# Design review: a nanobody against a Methylobacterium nodulans DUF6894 domain-containing protein

Target sequence: MTDHIGRPFRAGPVMRTVGSSVAQRFYFDLTDGFTTIRDNEGVEAEDLADAVKQAEAALEEMRAAGELADFEEGWRLVIRTGADANLATIPIV

Starting nanobody (VHH, 121 residues): QVQLVESGGGLVQPGGSLRLSCAASGIISNIKAYGWYRQAPGKQRELVARSLIDGSKEYADSVKGRFTISRDNDKSTVYLQMNSLKPEDTAVYYCNILHFEYARGGLRYSWGQGTQVTVSS

Here is the predicted structure of the unmutated complex.
Amino acid sequence: MTDHIGRPFRAGPVMRTVGSSVAQRFYFDLTDGFTTIRDNEGVEAEDLADAVKQAEAALEEMRAAGELADFEEGWRLVIRTGADANLATIPIV
Amino acid sequence: QVQLVESGGGLVQPGGSLRLSCAASGIISNIKAYGWYRQAPGKQRELVARSLIDGSKEYADSVKGRFTISRDNDKSTVYLQMNSLKPEDTAVYYCNILHFEYARGGLRYSWGQGTQVTVSS
Repeated sequence: MTDHIGRPFRAGPVMRTVGSSVAQRFYFDLTDGFTTIRDNEGVEAEDLADAVKQAEAALEEMRAAGELADFEEGWRLVIRTGADANLATIPIV
Repeated sequence: QVQLVESGGGLVQPGGSLRLSCAASGIISNIKAYGWYRQAPGKQRELVARSLIDGSKEYADSVKGRFTISRDNDKSTVYLQMNSLKPEDTAVYYCNILHFEYARGGLRYSWGQGTQVTVSS
């Protein structure tokens, strides 16, 4: 069954009272496959879907303003929570 | 909130030099790149030079060999050294930073207000 993307969290139980529902820190690396600029600070988001939704909205604002025109093909934003696990990849171009 | 202030613009003759400065203040986190852009009247804003935070640099073909981007990490100042200036370099020059704005959870440019460079005899 296909899950929802970047949305309010599931329609089922509240996001939850379990400790794992505490906001997590996500890191946003910028890369073209040859150069990687690591995010060392990160931001807190409720979950991966929320982090992805925020990043996509920001990129769309930049795209609508023409601010992404100077990025070559292949650049992308990579979302992780810590070490090297790539959790999501969002093309910039 | 990040504030960027450019300085160093002015009127110069062809072949001359100028050094632009961009001072950044406020809370700045998650910086990915520093950049200089320019916009001539009636034209679109274009990238002139960009320094990624890892130190790699990119230049527009029209300025390669003449312009150099640099920065002072301790003082959050970005520079553009412009040599061998030509009339076609006349424009308003803007600095910016590409950063992740914590309050909005997204990648953003923050822009300065610009400094005029005029190359004319």

The site on this DUF6894 protein combines hydrophobic side chains, including Phe28, Ile37, Val43 and Met62, with the acidic residues Asp39, Glu41, Glu61, Glu67 and Asp70. In the starting design, the binder's CDR1 and CDR2 mainly meet the target loop from Thr35 to Glu41. CDR3 reaches the target's strand residues Phe28 and Val43 and its helical surface around Glu61 and Met62. The binder's framework also takes part, with Tyr37 and Trp111 hydrogen bonding to target Asp70 and Glu67, respectively.

Numbering is sequential along each chain and follows no antibody scheme. All structures and binding effects here are computed estimates that await experimental confirmation.

## 1. Mutant p.Ser56Ile

Binding to the target under p.Ser56Ile is predicted to improve over the starting design. Ser56, in the binder's CDR2, has no consistent contact with the target, whereas isoleucine rests against target Thr35. The larger, branched side chain probably bridges a gap and buries some of the threonine's nonpolar surface. The edit is carried forward, and this mutant becomes the running best.

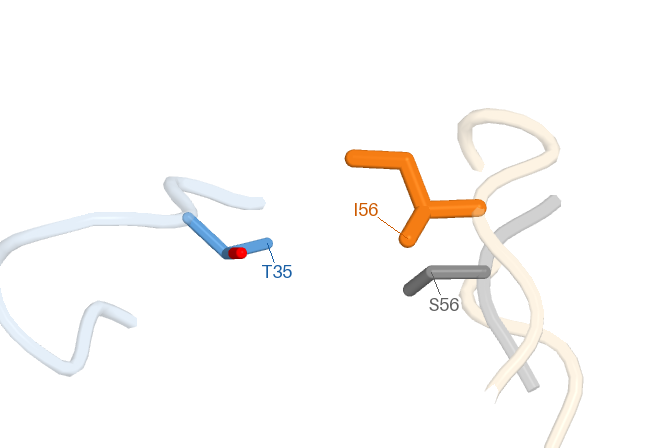
The p.Ser56Ile edit, with the old side chain in gray, the new one in orange and target Thr35 in blue. Dashes in these pictures mark polar contacts in a single prediction; some don't hold up in repeat predictions, and the text doesn't count them.

## 2. Mutant p.Leu107Val

When p.Leu107Val is introduced into the running best, predicted binding declines sharply. Leu107, in CDR3, lies against target Leu59 and Met62, but with valine the binder cannot be placed reliably. Valine is also hydrophobic, so its shorter reach or its branching next to the backbone may be the problem, although there are no new contacts to check this against. Leucine stays.

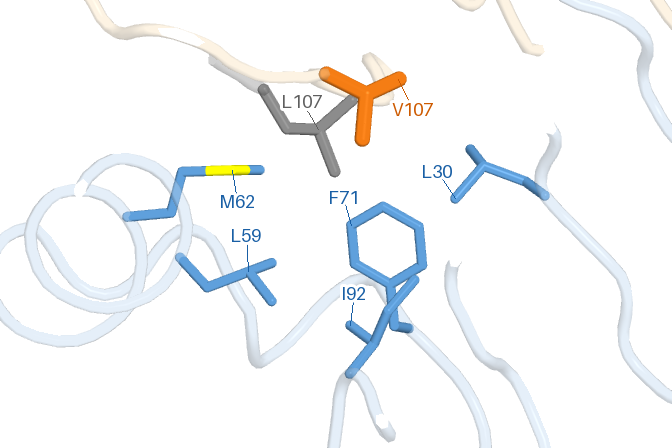
The p.Leu107Val edit with target Leu30, Leu59, Met62, Phe71 and Ile92.

## 3. Mutant p.Leu107Pro

For p.Leu107Pro, the predicted outcome is a gain of affinity. Proline keeps leucine's contact with target Met62 and exchanges Leu59 for the strand residues Leu30 and Leu77. Its ring restricts the backbone and may hold CDR3 in a shape that fits this hydrophobic patch.

The binder also shifts on the target. Its Asn30 gains packing against target Glu41, its Lys32 a hydrogen bond to the backbone of target Arg38, and its Arg50 a salt bridge to target Asp70. Binder Lys32, Leu98 and Tyr102 lose their packing against target Leu30, Phe71 and Val43, respectively. The benefit may therefore come from the whole rearrangement. The edit is carried forward alongside Ile56.

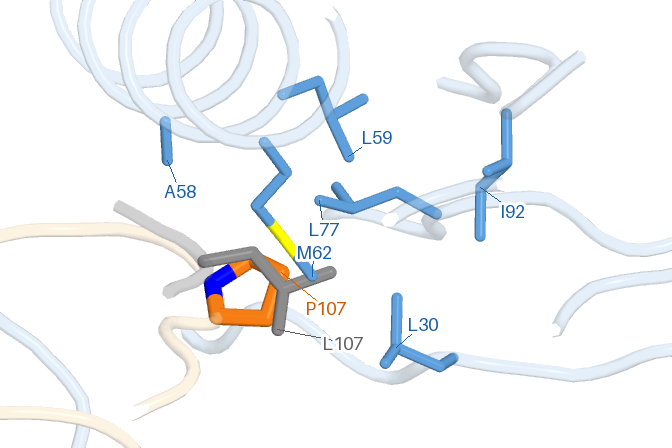
The p.Leu107Pro edit with target residues including Leu30, Leu59, Met62 and Leu77.

## 4. Mutant p.Tyr109Phe

When p.Tyr109Phe is modeled, the complex is strongly destabilized. In the running best, CDR3 Tyr109 sits against target Met62, Glu67 and Phe71 and hydrogen bonds to Asp70. Phenylalanine preserves the packing but lacks the hydroxyl for that bond. With no other contact changing, the bond to the target's carboxylate appears to matter a great deal. The edit is dropped.

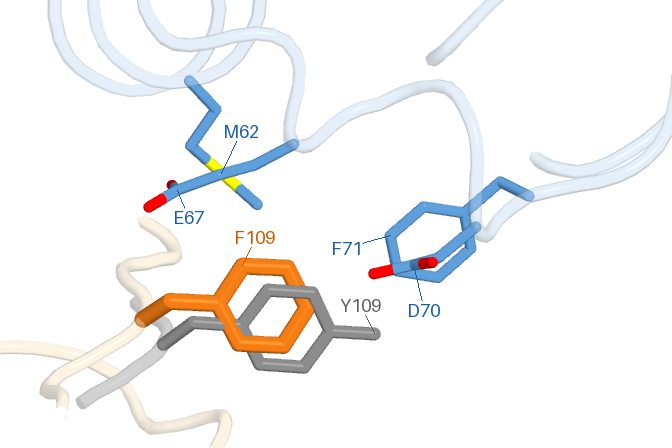
The p.Tyr109Phe edit with target Met62, Glu67, Asp70 and Phe71.

## 5. Mutant p.Tyr109Met

For binding to the target, p.Tyr109Met is predicted to be very harmful. No dependable arrangement of the complex emerges. Methionine is hydrophobic but flexible, and it probably replaces neither the flat ring that meets target Met62, Glu67 and Phe71 nor the hydroxyl that reaches Asp70. The binder keeps Tyr109.

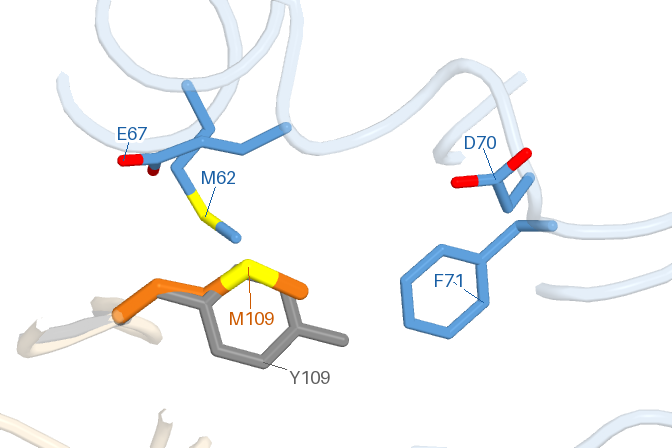
The p.Tyr109Met edit beside target Met62, Glu67, Asp70 and Phe71.

## 6. Mutant p.Phe100Leu

With p.Phe100Leu, the binder is expected to grip the target less well. Phe100, in CDR3, contacts target Phe28 and Asp39, and leucine keeps both while adding Val43. Elsewhere, binder Asn30 gains a backbone hydrogen bond to target Glu41, and binder Arg50 loses its salt bridge to target Asp70. An aromatic ring may suit target Phe28 better than an aliphatic chain does, or the lost salt bridge may outweigh the gains. The edit is not kept.

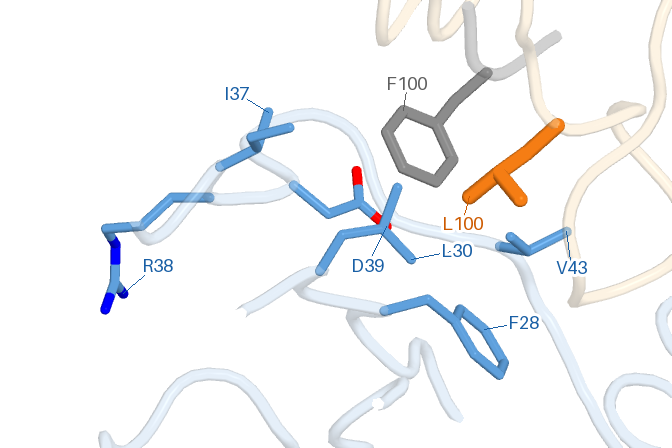
The p.Phe100Leu edit with target residues including Phe28, Asp39 and Val43.

## 7. Mutant p.Arg104Gln

Predicted binding under p.Arg104Gln is severely impaired. Arg104, in CDR3, forms a salt bridge with Glu61 on the target's helical surface. Glutamine, shorter and neutral, only grazes target Gln54 and Glu61. Losing the charge pair is the likely cost, and new packing between binder Phe100 and target Leu30 does not offset it. Arginine stays.

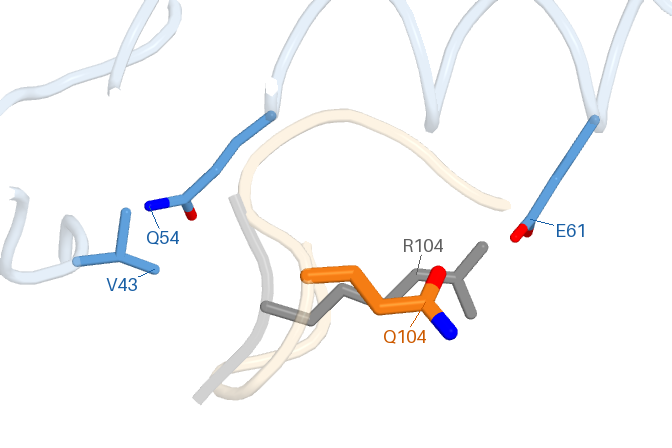
The p.Arg104Gln edit with target Val43, Gln54 and Glu61.

## 8. Mutant p.Gly106Pro

When p.Gly106Pro enters the running best, computed binding falls steeply. Gly106, in CDR3, only brushes target Phe28 and Ala58, yet the proline mutant has no trustworthy placement on the target. Glycine takes little room and allows backbone angles that proline cannot adopt, and the loop may need either property just before its Pro107. Glycine is retained.

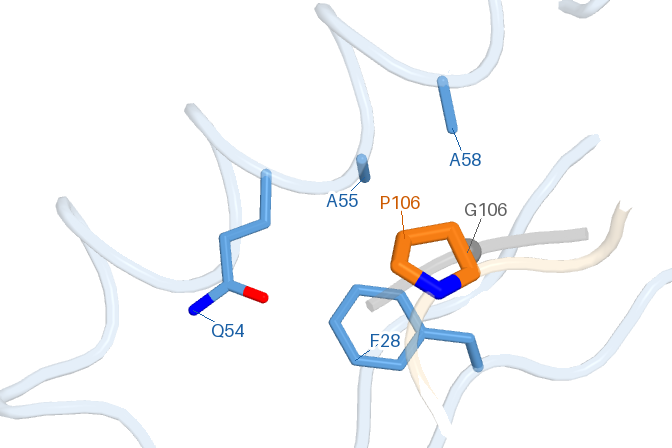
The p.Gly106Pro edit with target Phe28, Gln54, Ala55 and Ala58.

## 9. Mutant p.Arg104Asn

For p.Arg104Asn, the predicted outcome is a large loss of affinity. The salt bridge to target Glu61 gives way to faint contacts with target Gln54, Ala55 and Ala58, and binder Pro107 loses its packing against target Leu30. As with glutamine, a neutral amide seems unable to stand in for a long, positively charged side chain. The running best is unchanged.

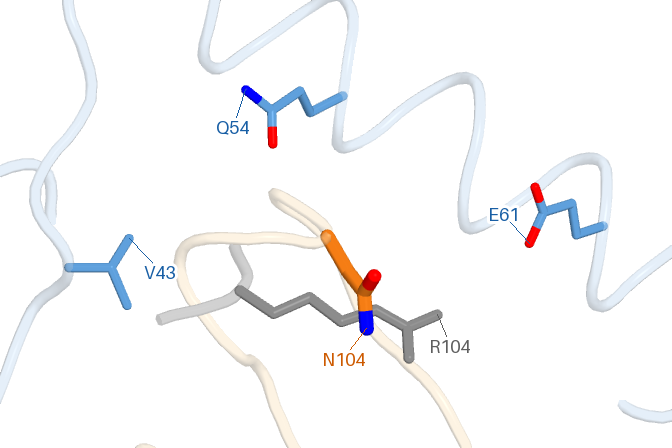
The p.Arg104Asn edit beside target Val43, Gln54 and Glu61.

## 10. Mutant p.Tyr102Phe

When p.Tyr102Phe is modeled, the complex is destabilized. Both rings at this CDR3 position make only marginal contact with target Glu41, Gly42 and Val43, so the local contacts do not explain the result. Farther off, binder Phe100 gains packing against target Leu30 and binder Arg50 loses its salt bridge to target Asp70, which leaves room for an indirect effect. Tyrosine stays.

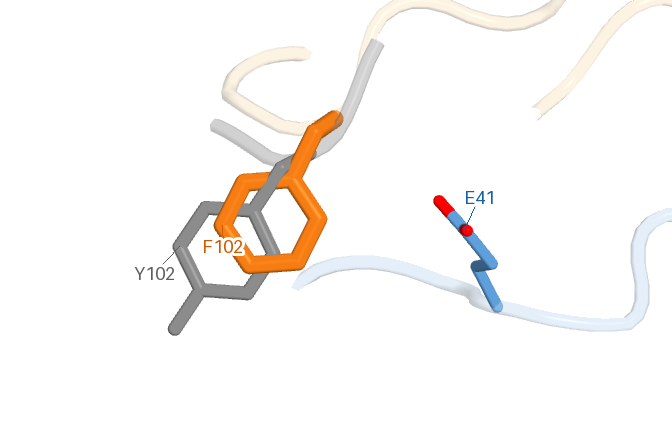
The p.Tyr102Phe edit with target Glu41.

## 11. Mutant p.Tyr109His

For predicted binding, p.Tyr109His is highly damaging. Tyrosine's contacts with target Met62, Glu67, Asp70 and Phe71 have no clear counterpart, because the mutant's position on the target is uncertain. Histidine is aromatic and can donate a hydrogen bond, but its smaller, more polar ring may be unable to fill the space and reach target Asp70. The edit is dropped.

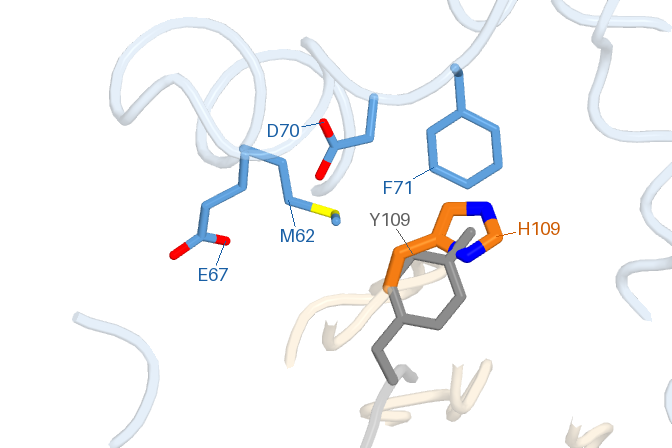
The p.Tyr109His edit with target Met62, Glu67, Asp70 and Phe71.

## 12. Mutant p.Arg108Ser

With p.Arg108Ser, the binder is predicted to hold the target less firmly. CDR3 Arg108 pairs with target Glu61 in the starting design, but in the running best it merely skims target Met62, as does serine. The direct contacts offer no explanation, though removing a positive charge could weaken the general attraction to this acidic site. Arginine is retained.

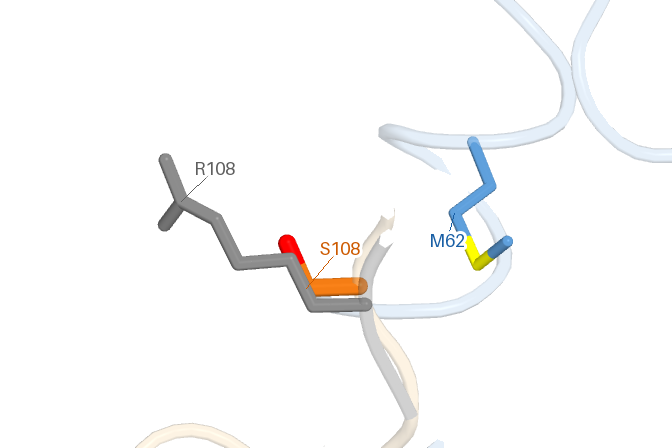
The p.Arg108Ser edit with target Met62.

## 13. Mutant p.Arg104Tyr

Binding under p.Arg104Tyr is predicted to be greatly impaired. Tyrosine cannot form arginine's salt bridge to target Glu61, and the mutant yields no convincing complex. Together with the glutamine and asparagine mutants, this suggests that neither bulk nor hydrogen bonding ability substitutes for positive charge here. The binder keeps Arg104.

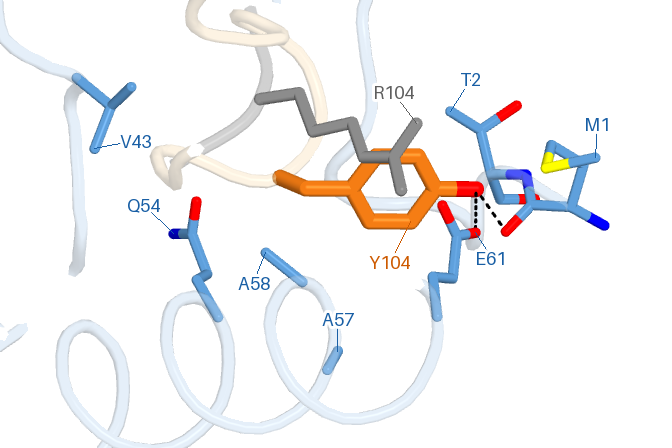
The p.Arg104Tyr edit with target residues including Val43, Gln54, Ala58 and Glu61.

## 14. Mutant p.Pro107Tyr

When p.Pro107Tyr is introduced into the running best, modeled binding drops sharply. Proline nestles against target Leu30, Met62 and Leu77, whereas tyrosine leaves the binder without a well-defined position. The large ring may crowd the patch, and the loop also loses proline's constraint. Since the small valine also fares poorly, shape probably matters more than size alone. Proline stays.

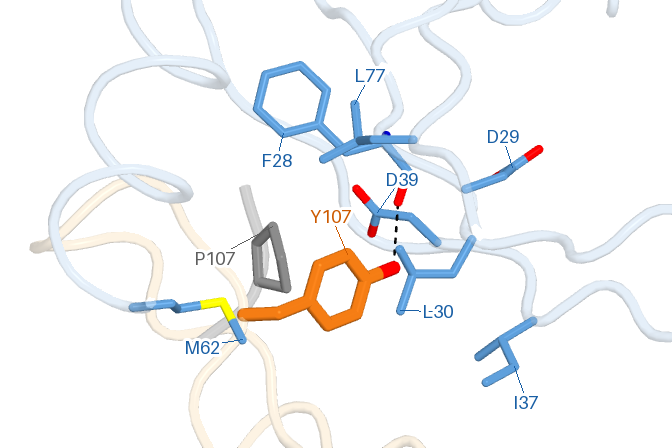
The p.Pro107Tyr edit with target residues including Phe28, Leu30, Met62 and Leu77.

## 15. Mutant p.Tyr109Pro

For p.Tyr109Pro, the computed outcome is a major loss of affinity. The mutant cannot be positioned with any certainty. Proline has no aromatic ring to lay against target Met62, Glu67 and Phe71 and no hydroxyl for Asp70, and it may also distort the end of CDR3. The edit is not kept.

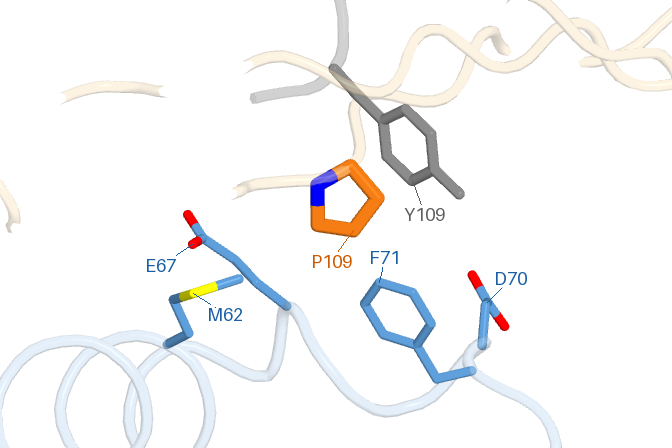
The p.Tyr109Pro edit beside target Met62, Glu67, Asp70 and Phe71.

## 16. Mutant p.Phe100Tyr

When p.Phe100Tyr is modeled, the complex is stabilized. Tyrosine keeps phenylalanine's packing against target Phe28 and Asp39 and adds a hydrogen bond to the backbone of Phe28. Elsewhere, binder Asn30 loses its hydrogen bond to target Asp39, and binder Leu52 and Pro107 lose their packing against target Ile37 and Met62, respectively. The new bond apparently outweighs these losses while preserving the ring that the leucine mutant lacks. The edit is carried forward.

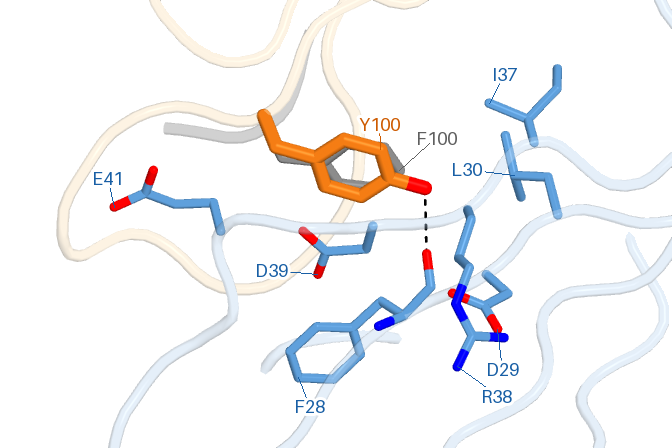
The p.Phe100Tyr edit with target residues including Phe28, Leu30, Ile37 and Asp39.

## The resulting design

The best design overall is p.Ser56Ile + p.Phe100Tyr + p.Leu107Pro. It is predicted to bind far better than the starting nanobody, and its interface is modeled with confidence.

Final sequence: QVQLVESGGGLVQPGGSLRLSCAASGIISNIKAYGWYRQAPGKQRELVARSLIDGIKEYADSVKGRFTISRDNDKSTVYLQMNSLKPEDTAVYYCNILHYEYARGGPRYSWGQGTQVTVSS

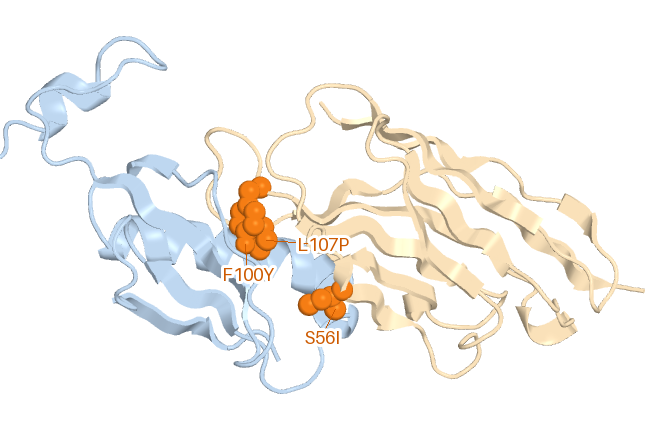
The whole final complex, with the target in pale blue, the binder in pale orange and the side chains that differ from the start as orange spheres.

## What this target wants from a binder

The predictions favor an interface carried mainly by CDR3. Binder position 100 does best with an aromatic ring bearing a hydroxyl, which both packs against target Phe28 and bonds to its backbone. Position 104 calls for arginine's long, positive side chain opposite target Glu61. Position 107 favors compact, rigid proline against target Leu30 and Leu77. Position 109 appears to need all of tyrosine, with the ring on target Met62, Glu67 and Phe71 and the hydroxyl on Asp70.

Around this core, the binder's framework residues Tyr37, Arg45 and Trp111 hydrogen bond to target Asp70, the Ala65 backbone and Glu67, respectively, while CDR1 Asn30 and Lys32 meet the target loop from Ile37 to Glu41. No edit tests these supporting positions. Isoleucine is favored over serine at binder position 56, although its contact with target Thr35 is not among those of the final model.

The predictions argue most strongly against neutral replacements for binder Arg104, any tested replacement for Tyr109, valine or tyrosine at 107, and proline at 106. They also disfavor leucine at 100, phenylalanine at 102 and serine at 108. Sparse contact is a poor guide to which positions are free to change, since binder Tyr102, Gly106 and Arg108 hardly meet the target when edited, yet each replacement lowers predicted binding.